A glutamate on a helix of the target, a nucleotide pyrophosphohydrolase from Roseburia, lay ringed by hydroxyl groups and hydrocarbon side chains from the starting nanobody. All structures and binding effects described here were computed, and none was measured.

Target sequence: MQGKWVNLYNILKNIEEDFLDYQNRKNLLPIREQLNNIQEFAVWFLQKNPLGMDKEAFIQTKKEIIAILQDIVSAIEENDYVLMHDAITYGVMEYLKACNPELVEAE

Starting nanobody: QLQLVESGGGLVQAGGSLRLSCTASGSVFGMGWFRQGPGKEREFVASIIRISGSTYYVDSVKGRFTISRDNAKNTLYLQMNSLKSEDTAVYYCAAREGPYSRRIDHWGKGTRVTVSS

Modelled complex:
Amino acid sequence: MQGKWVNLYNILKNIEEDFLDYQNRKNLLPIREQLNNIQEFAVWFLQKNPLGMDKEAFIQTKKEIIAILQDIVSAIEENDYVLMHDAITYGVMEYLKACNPELVEAE
Amino acid sequence: QLQLVESGGGLVQAGGSLRLSCTASGSVFGMGWFRQGPGKEREFVASIIRISGSTYYVDSVKGRFTISRDNAKNTLYLQMNSLKSEDTAVYYCAAREGPYSRRIDHWGKGTRVTVSS
């Protein structure tokens, strides 16, 4: 399962790099193609508690993941590419990095 | 009610260093530093993400400022090195409720940093 999440991270990273191009930033189709994978990751995270969080920390984390997923849905419904970018870059991708620290590449 | 208490501000010569601290009265998703210089709008300085430990900086402070967090003490730090006169500002500790939220839900009262030439 680690390779699946690394692959998802790399796909989202490439999408977010294209998002910096002004003409590409409004195109949400590449992210829409990843929605099932994002949902599967979120479900896996909430089912497995892969970071071994205690009960209090996990409750807070569950609220955060639900809010991220809700914002992704809203961004699609309203074509809000700025909200989508924030939810992917600072939400989903941060959780993917937390589950696989090797994704934090040198800058 | 969440409270944020800053400390560590002061007067320092250009090229000098200061370390700011901010203690939160409870657990928060993300913490960061903002600043407001004379006659300027409040601007983002640095932040650290709870879940990953990822850090983010405005370009003007990269390589000079380091944000860090002591989770056990709910304390955020900003190490400021190689200070310049343009770093003169009131520095605010800030906390937010979510990783994607642009709204800062909690602000400290601020701590003044003055960099003399």

Numbering runs sequentially along each chain and follows no antibody scheme. The ringed glutamate was target E94, which took hydrogen bonds from binder S52, S54 and Y56 and lay against binder I49 and I51. Another target glutamate, E64, met binder F29 and R50, while the nanobody's CDR3 loop reached toward target I68, D71 and D86. Each round made one swap in the template, meaning the best design up to that point.

Round 1 tried I49R, replacing a binder isoleucine that rested against target E94. The variant was predicted to bind worse and was set aside. It could not be placed on the target with confidence. Although arginine can pair with glutamate, its long, charged side chain may have fitted poorly in this crowded spot.

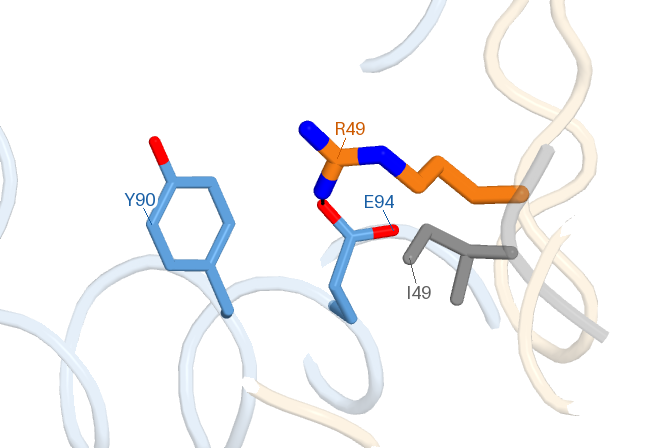
Binder swap I49R beside target Y90 and E94, with the old side chain gray, the new one orange and target residues blue. Only one of the repeated predictions is pictured each time, with dashes for its possible hydrogen bonds; the text counts only contacts that most of the models share.

In round 2, S101I changed a binder serine that had no lasting contact with the target. This design outperformed the start in silico and became the template. The isoleucine lay against target Y90, probably covering aromatic surface that the small, polar serine had left unused.

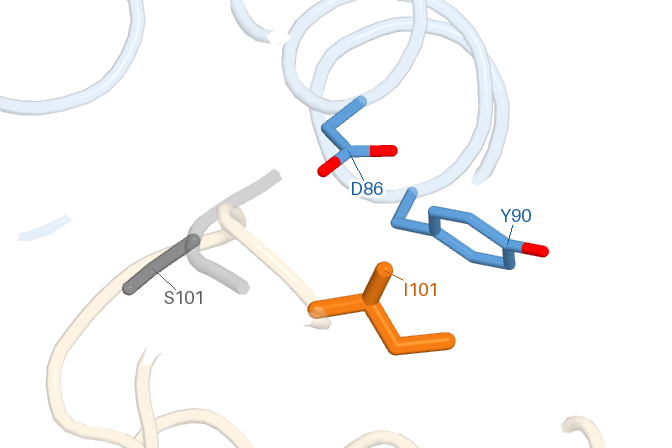
S101I with target D86 and Y90, the old binder overlaid on the new pose.

Round 3 applied I49R to the new template, where binder I49 still touched target E94. Predicted binding was far worse, and the isoleucine stayed. Again no reliable pose emerged, suggesting that the added contact at binder position 101 could not make up for an arginine here.

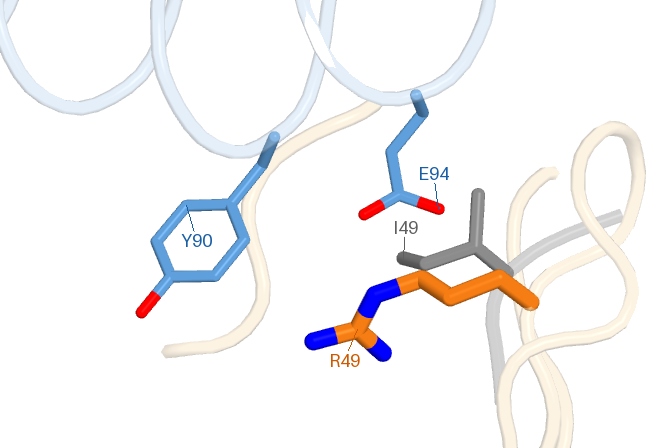
I49R shown with target Y90 and E94.

Binder R50 leaned on target Q60, hydrogen-bonded to T61 and formed a salt bridge with E64 when round 4 introduced R50S. The variant underperformed by a wide margin in silico and was dropped. Its placement was uncertain, but serine is uncharged and presumably too short to reach the arginine's partners.

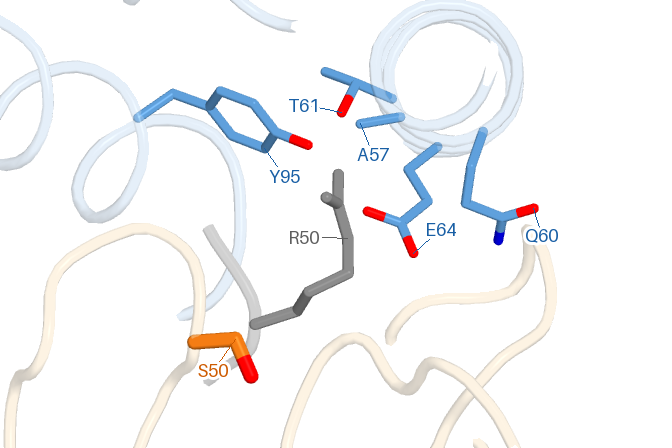
R50S among target A57, Q60, T61, E64 and Y95.

V28S, in round 5, replaced a binder valine that only grazed target Q60 and E64. The result was predicted to bind better, so the swap was carried forward. The serine made no stable contact, which leaves the gain without a direct explanation. A small polar group may simply have suited this polar edge better than a hydrophobic one.

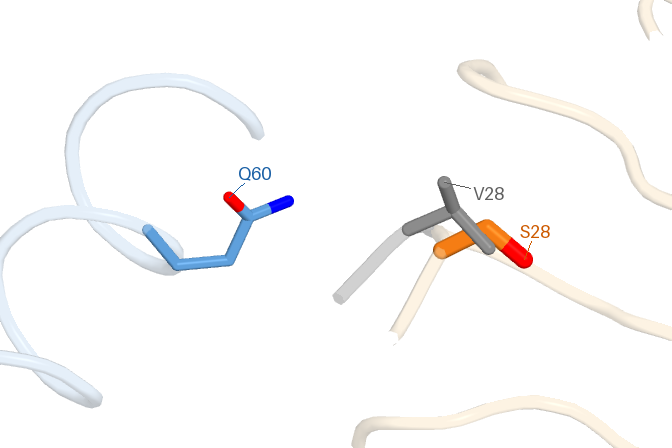
V28S near target Q60.

Round 6 made I51N, at a binder isoleucine nestled among target L51, E94 and Y95. This variant was predicted to bind far worse, and the template stood. No trustworthy pose was obtained. Asparagine is close to isoleucine in size, so the likely problem was a polar amide facing the target's leucine and tyrosine ring.

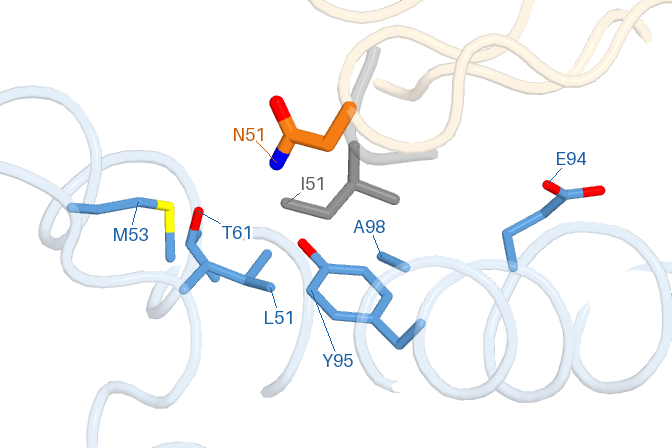
I51N overlaid on the earlier pose, with target L51, M53, T61, E94, Y95 and A98.

With I101L, round 7 altered the binder residue that lay on target Y90 and, in this template, hydrogen-bonded through its backbone to target D86. Predicted binding was essentially unchanged, and isoleucine was retained. Leucine kept both contacts, which suggests that hydrophobic bulk mattered more here than where the side chain branched.

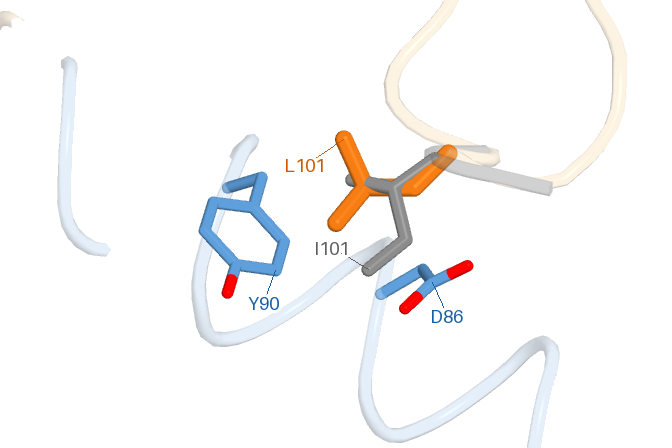
I101L beside target D86 and Y90.

Round 8 brought Y56K, removing a binder tyrosine that touched target Y90 and donated a hydrogen bond to E94. The lysine variant outperformed the template in silico and took its place. Binder K56 hydrogen-bonded to target Y90, and binder F29 gained contact with target I68. A positive charge near target E94 may also have helped, although no salt bridge was seen.

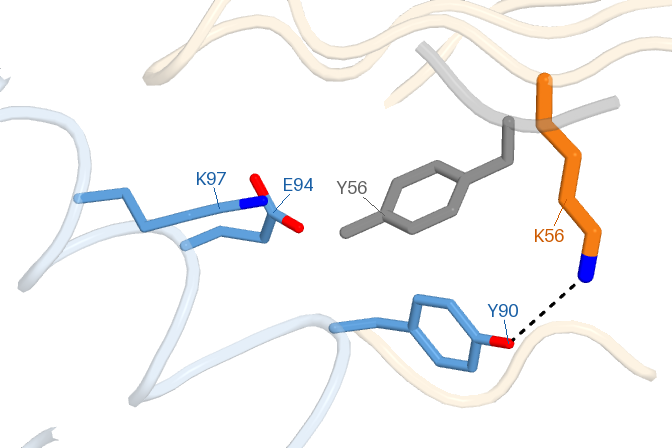
Y56K with target Y90, E94 and K97.

In round 9 the swap was S27H, at a binder serine that just brushed target Q60. It underperformed heavily in silico and was not kept. The histidine pressed against target E64 and hydrogen-bonded to it, but binder F29, R50 and P99 lost their respective contacts with target I68, Q60 and A87. The larger side chain seems to have made its own bond at the cost of shifting the rest of the interface.

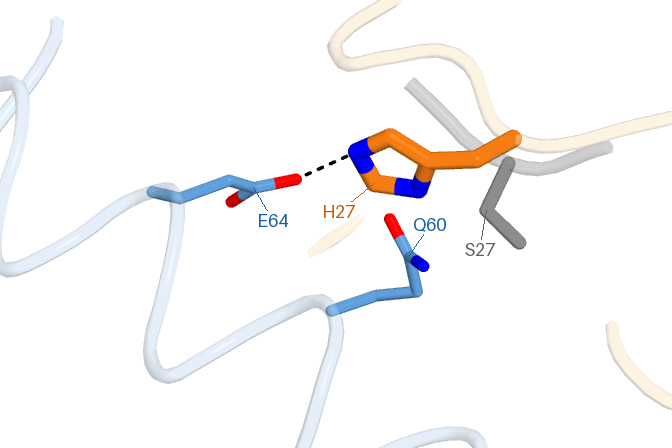
S27H next to target Q60 and E64.

Round 10 tested F29N, where the binder's phenyl ring spanned target E64, I68 and Y90. The design was predicted to bind far worse and was discarded. Asparagine only skimmed target E64 and Y90. Binder Y100 gained packing and a hydrogen bond with target D71, but binder R50 parted from target Q60, and binder P99 from target A87 and Y90. The ring had probably filled space between the target's helices and steadied the neighboring loops.

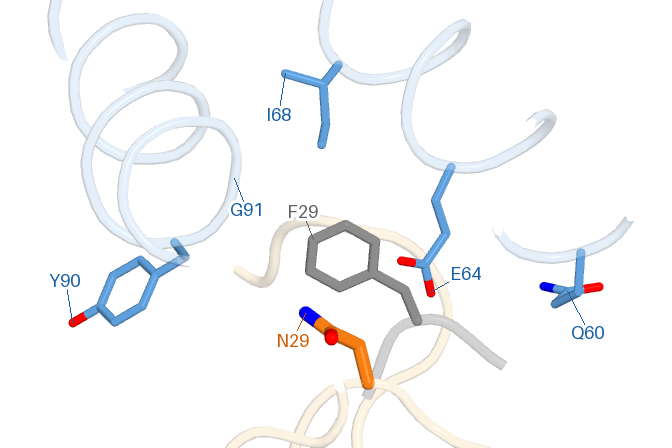
F29N among target Q60, E64, I68, Y90 and G91.

Y100R followed in round 11, replacing a binder tyrosine that lay against target L83 and D86. The variant was predicted to bind better and became the template. Arginine kept only the contact with target L83, so the contacts alone did not account for the gain. Longer-range attraction to the acidic target residues D71 and D86 is one possibility.

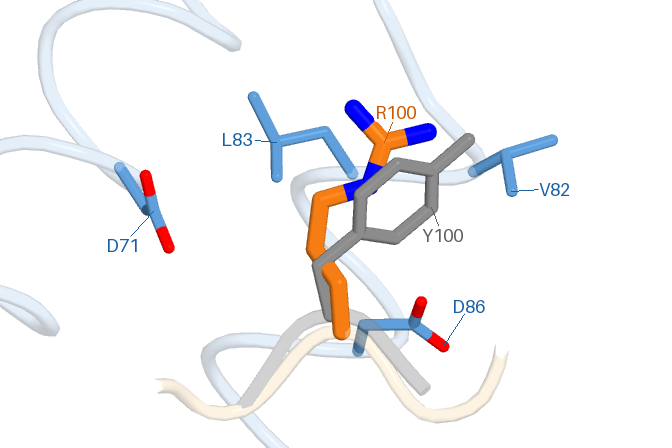
Y100R with target D71, V82, L83 and D86.

Round 12 made R50Y, at the binder arginine that touched target Q60, hydrogen-bonded to T61 and both packed and paired with E64. In silico the variant fell far short of the template, which was kept. The tyrosine lay against target M53 instead, as did binder I51, while binder I49 lost target Y90. The new hydrophobic packing apparently could not replace the salt bridge and hydrogen bond.

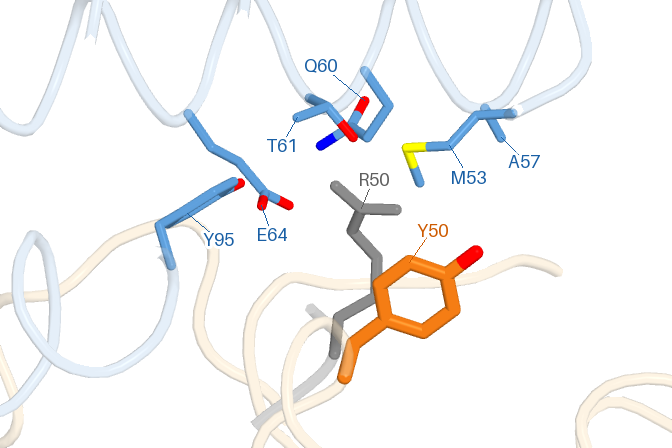
R50Y among target M53, A57, Q60, T61, E64 and Y95.

In round 13, R50M put a long, flexible, neutral side chain in place of the same arginine, the partner of target Q60, T61 and E64. Binding was predicted to be far worse, and the swap was rejected. Methionine found no steady partner, and binder F29 and I49 lost target I68 and Y90, respectively. Length without a charged, hydrogen-bonding tip seemed insufficient.

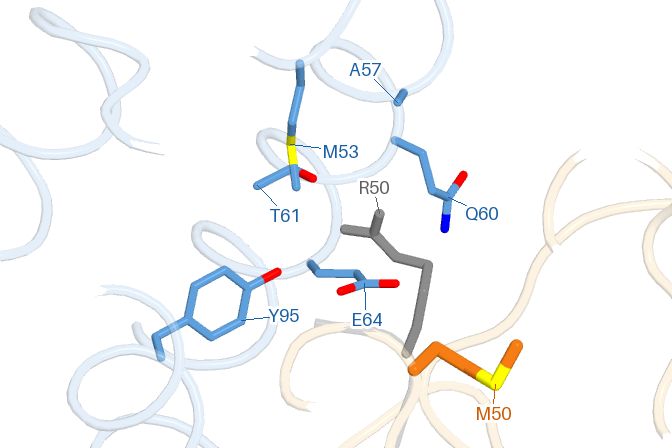
R50M with target M53, A57, Q60, T61, E64 and Y95.

Round 14 used R50H, setting a polar ring where the binder arginine had met target Q60, T61 and E64. This design greatly underperformed in silico, leaving the template as it was. Histidine held no consistent contact. It can form hydrogen bonds, but it is shorter than arginine and mostly uncharged at neutral pH, and so was probably a poor partner for the glutamate.

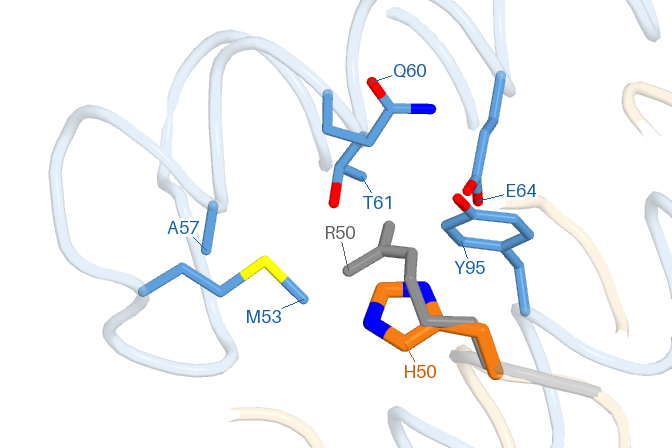
R50H beside target M53, A57, Q60, T61, E64 and Y95.

R100K, in round 15, exchanged one positive side chain for another where the binder rested on target L83. The lysine version was predicted to bind worse, so arginine remained. Lysine touched target L83 too, and the contacts did not distinguish them. Since the charge was the same, arginine's broad, flat guanidinium group may have contributed something that an amine could not.

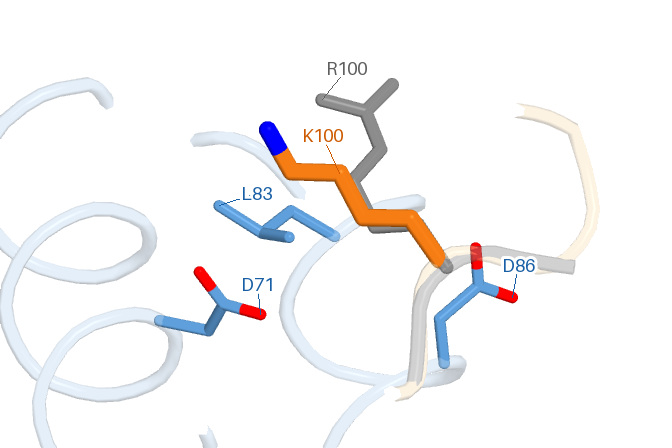
R100K near target D71, L83 and D86.

Round 16 repeated R50S in the current template, where binder R50 still engaged target Q60, T61 and E64. The variant was predicted to bind far worse and was not adopted. Serine made no persistent contact, binder S27 lost target Q60, and binder I49 lost target Y90. The swaps accepted since round 4 had apparently not eased the dependence on this arginine.

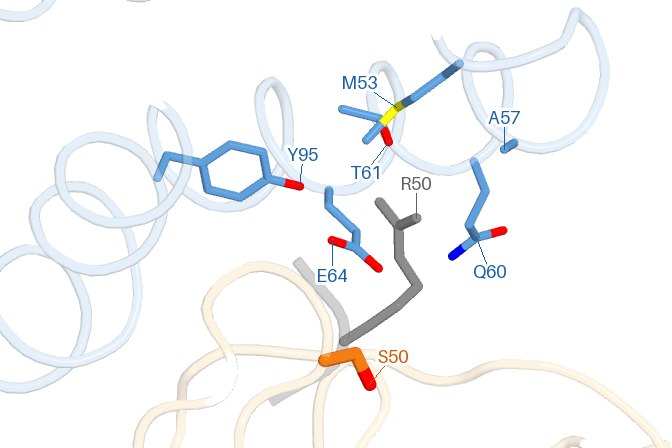
R50S with target M53, A57, Q60, T61, E64 and Y95.

The best design overall was the template from round 11, carrying V28S+Y56K+Y100R+S101I. It was predicted to bind far better than the start, and its interface was modelled with confidence.

Final nanobody: QLQLVESGGGLVQAGGSLRLSCTASGSSFGMGWFRQGPGKEREFVASIIRISGSTKYVDSVKGRFTISRDNAKNTLYLQMNSLKSEDTAVYYCAAREGPRIRRIDHWGKGTRVTVSS

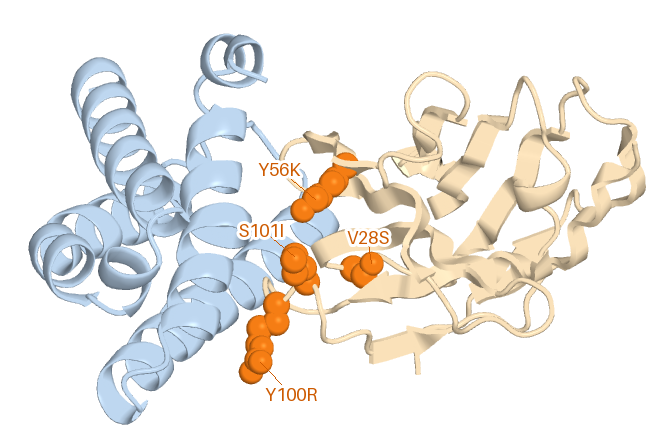
The whole final complex, with the target pale blue, the binder pale orange and the side chains that differ from the start as orange spheres.

The predictions favored a binder that engaged both target glutamates and covered the hydrophobic surface between and beside them. At target T61 and E64, that meant arginine at binder position 50, where serine, tyrosine, methionine and histidine all fared far worse. Around target E94, it meant hydrophobic side chains at binder positions 49 and 51, while binder F29 bridged target E64, I68 and Y90 with its ring. Binder S52 and S54 kept their hydrogen bonds to target E94, and binder P99 sat against target I68, D71, A87 and Y90, but these positions were never varied.

Elsewhere on the binder, the predictions favored isoleucine or leucine at 101 to cover target Y90, arginine over tyrosine or lysine at 100, and small polar residues at 27 and 28. Lysine was preferred to tyrosine at 56, though its hydrogen bond was not among the final model's contacts. They argued against arginine at 49, asparagine at 29 or 51, histidine at 27 and giving up R50, even when a swap brought new contacts of its own.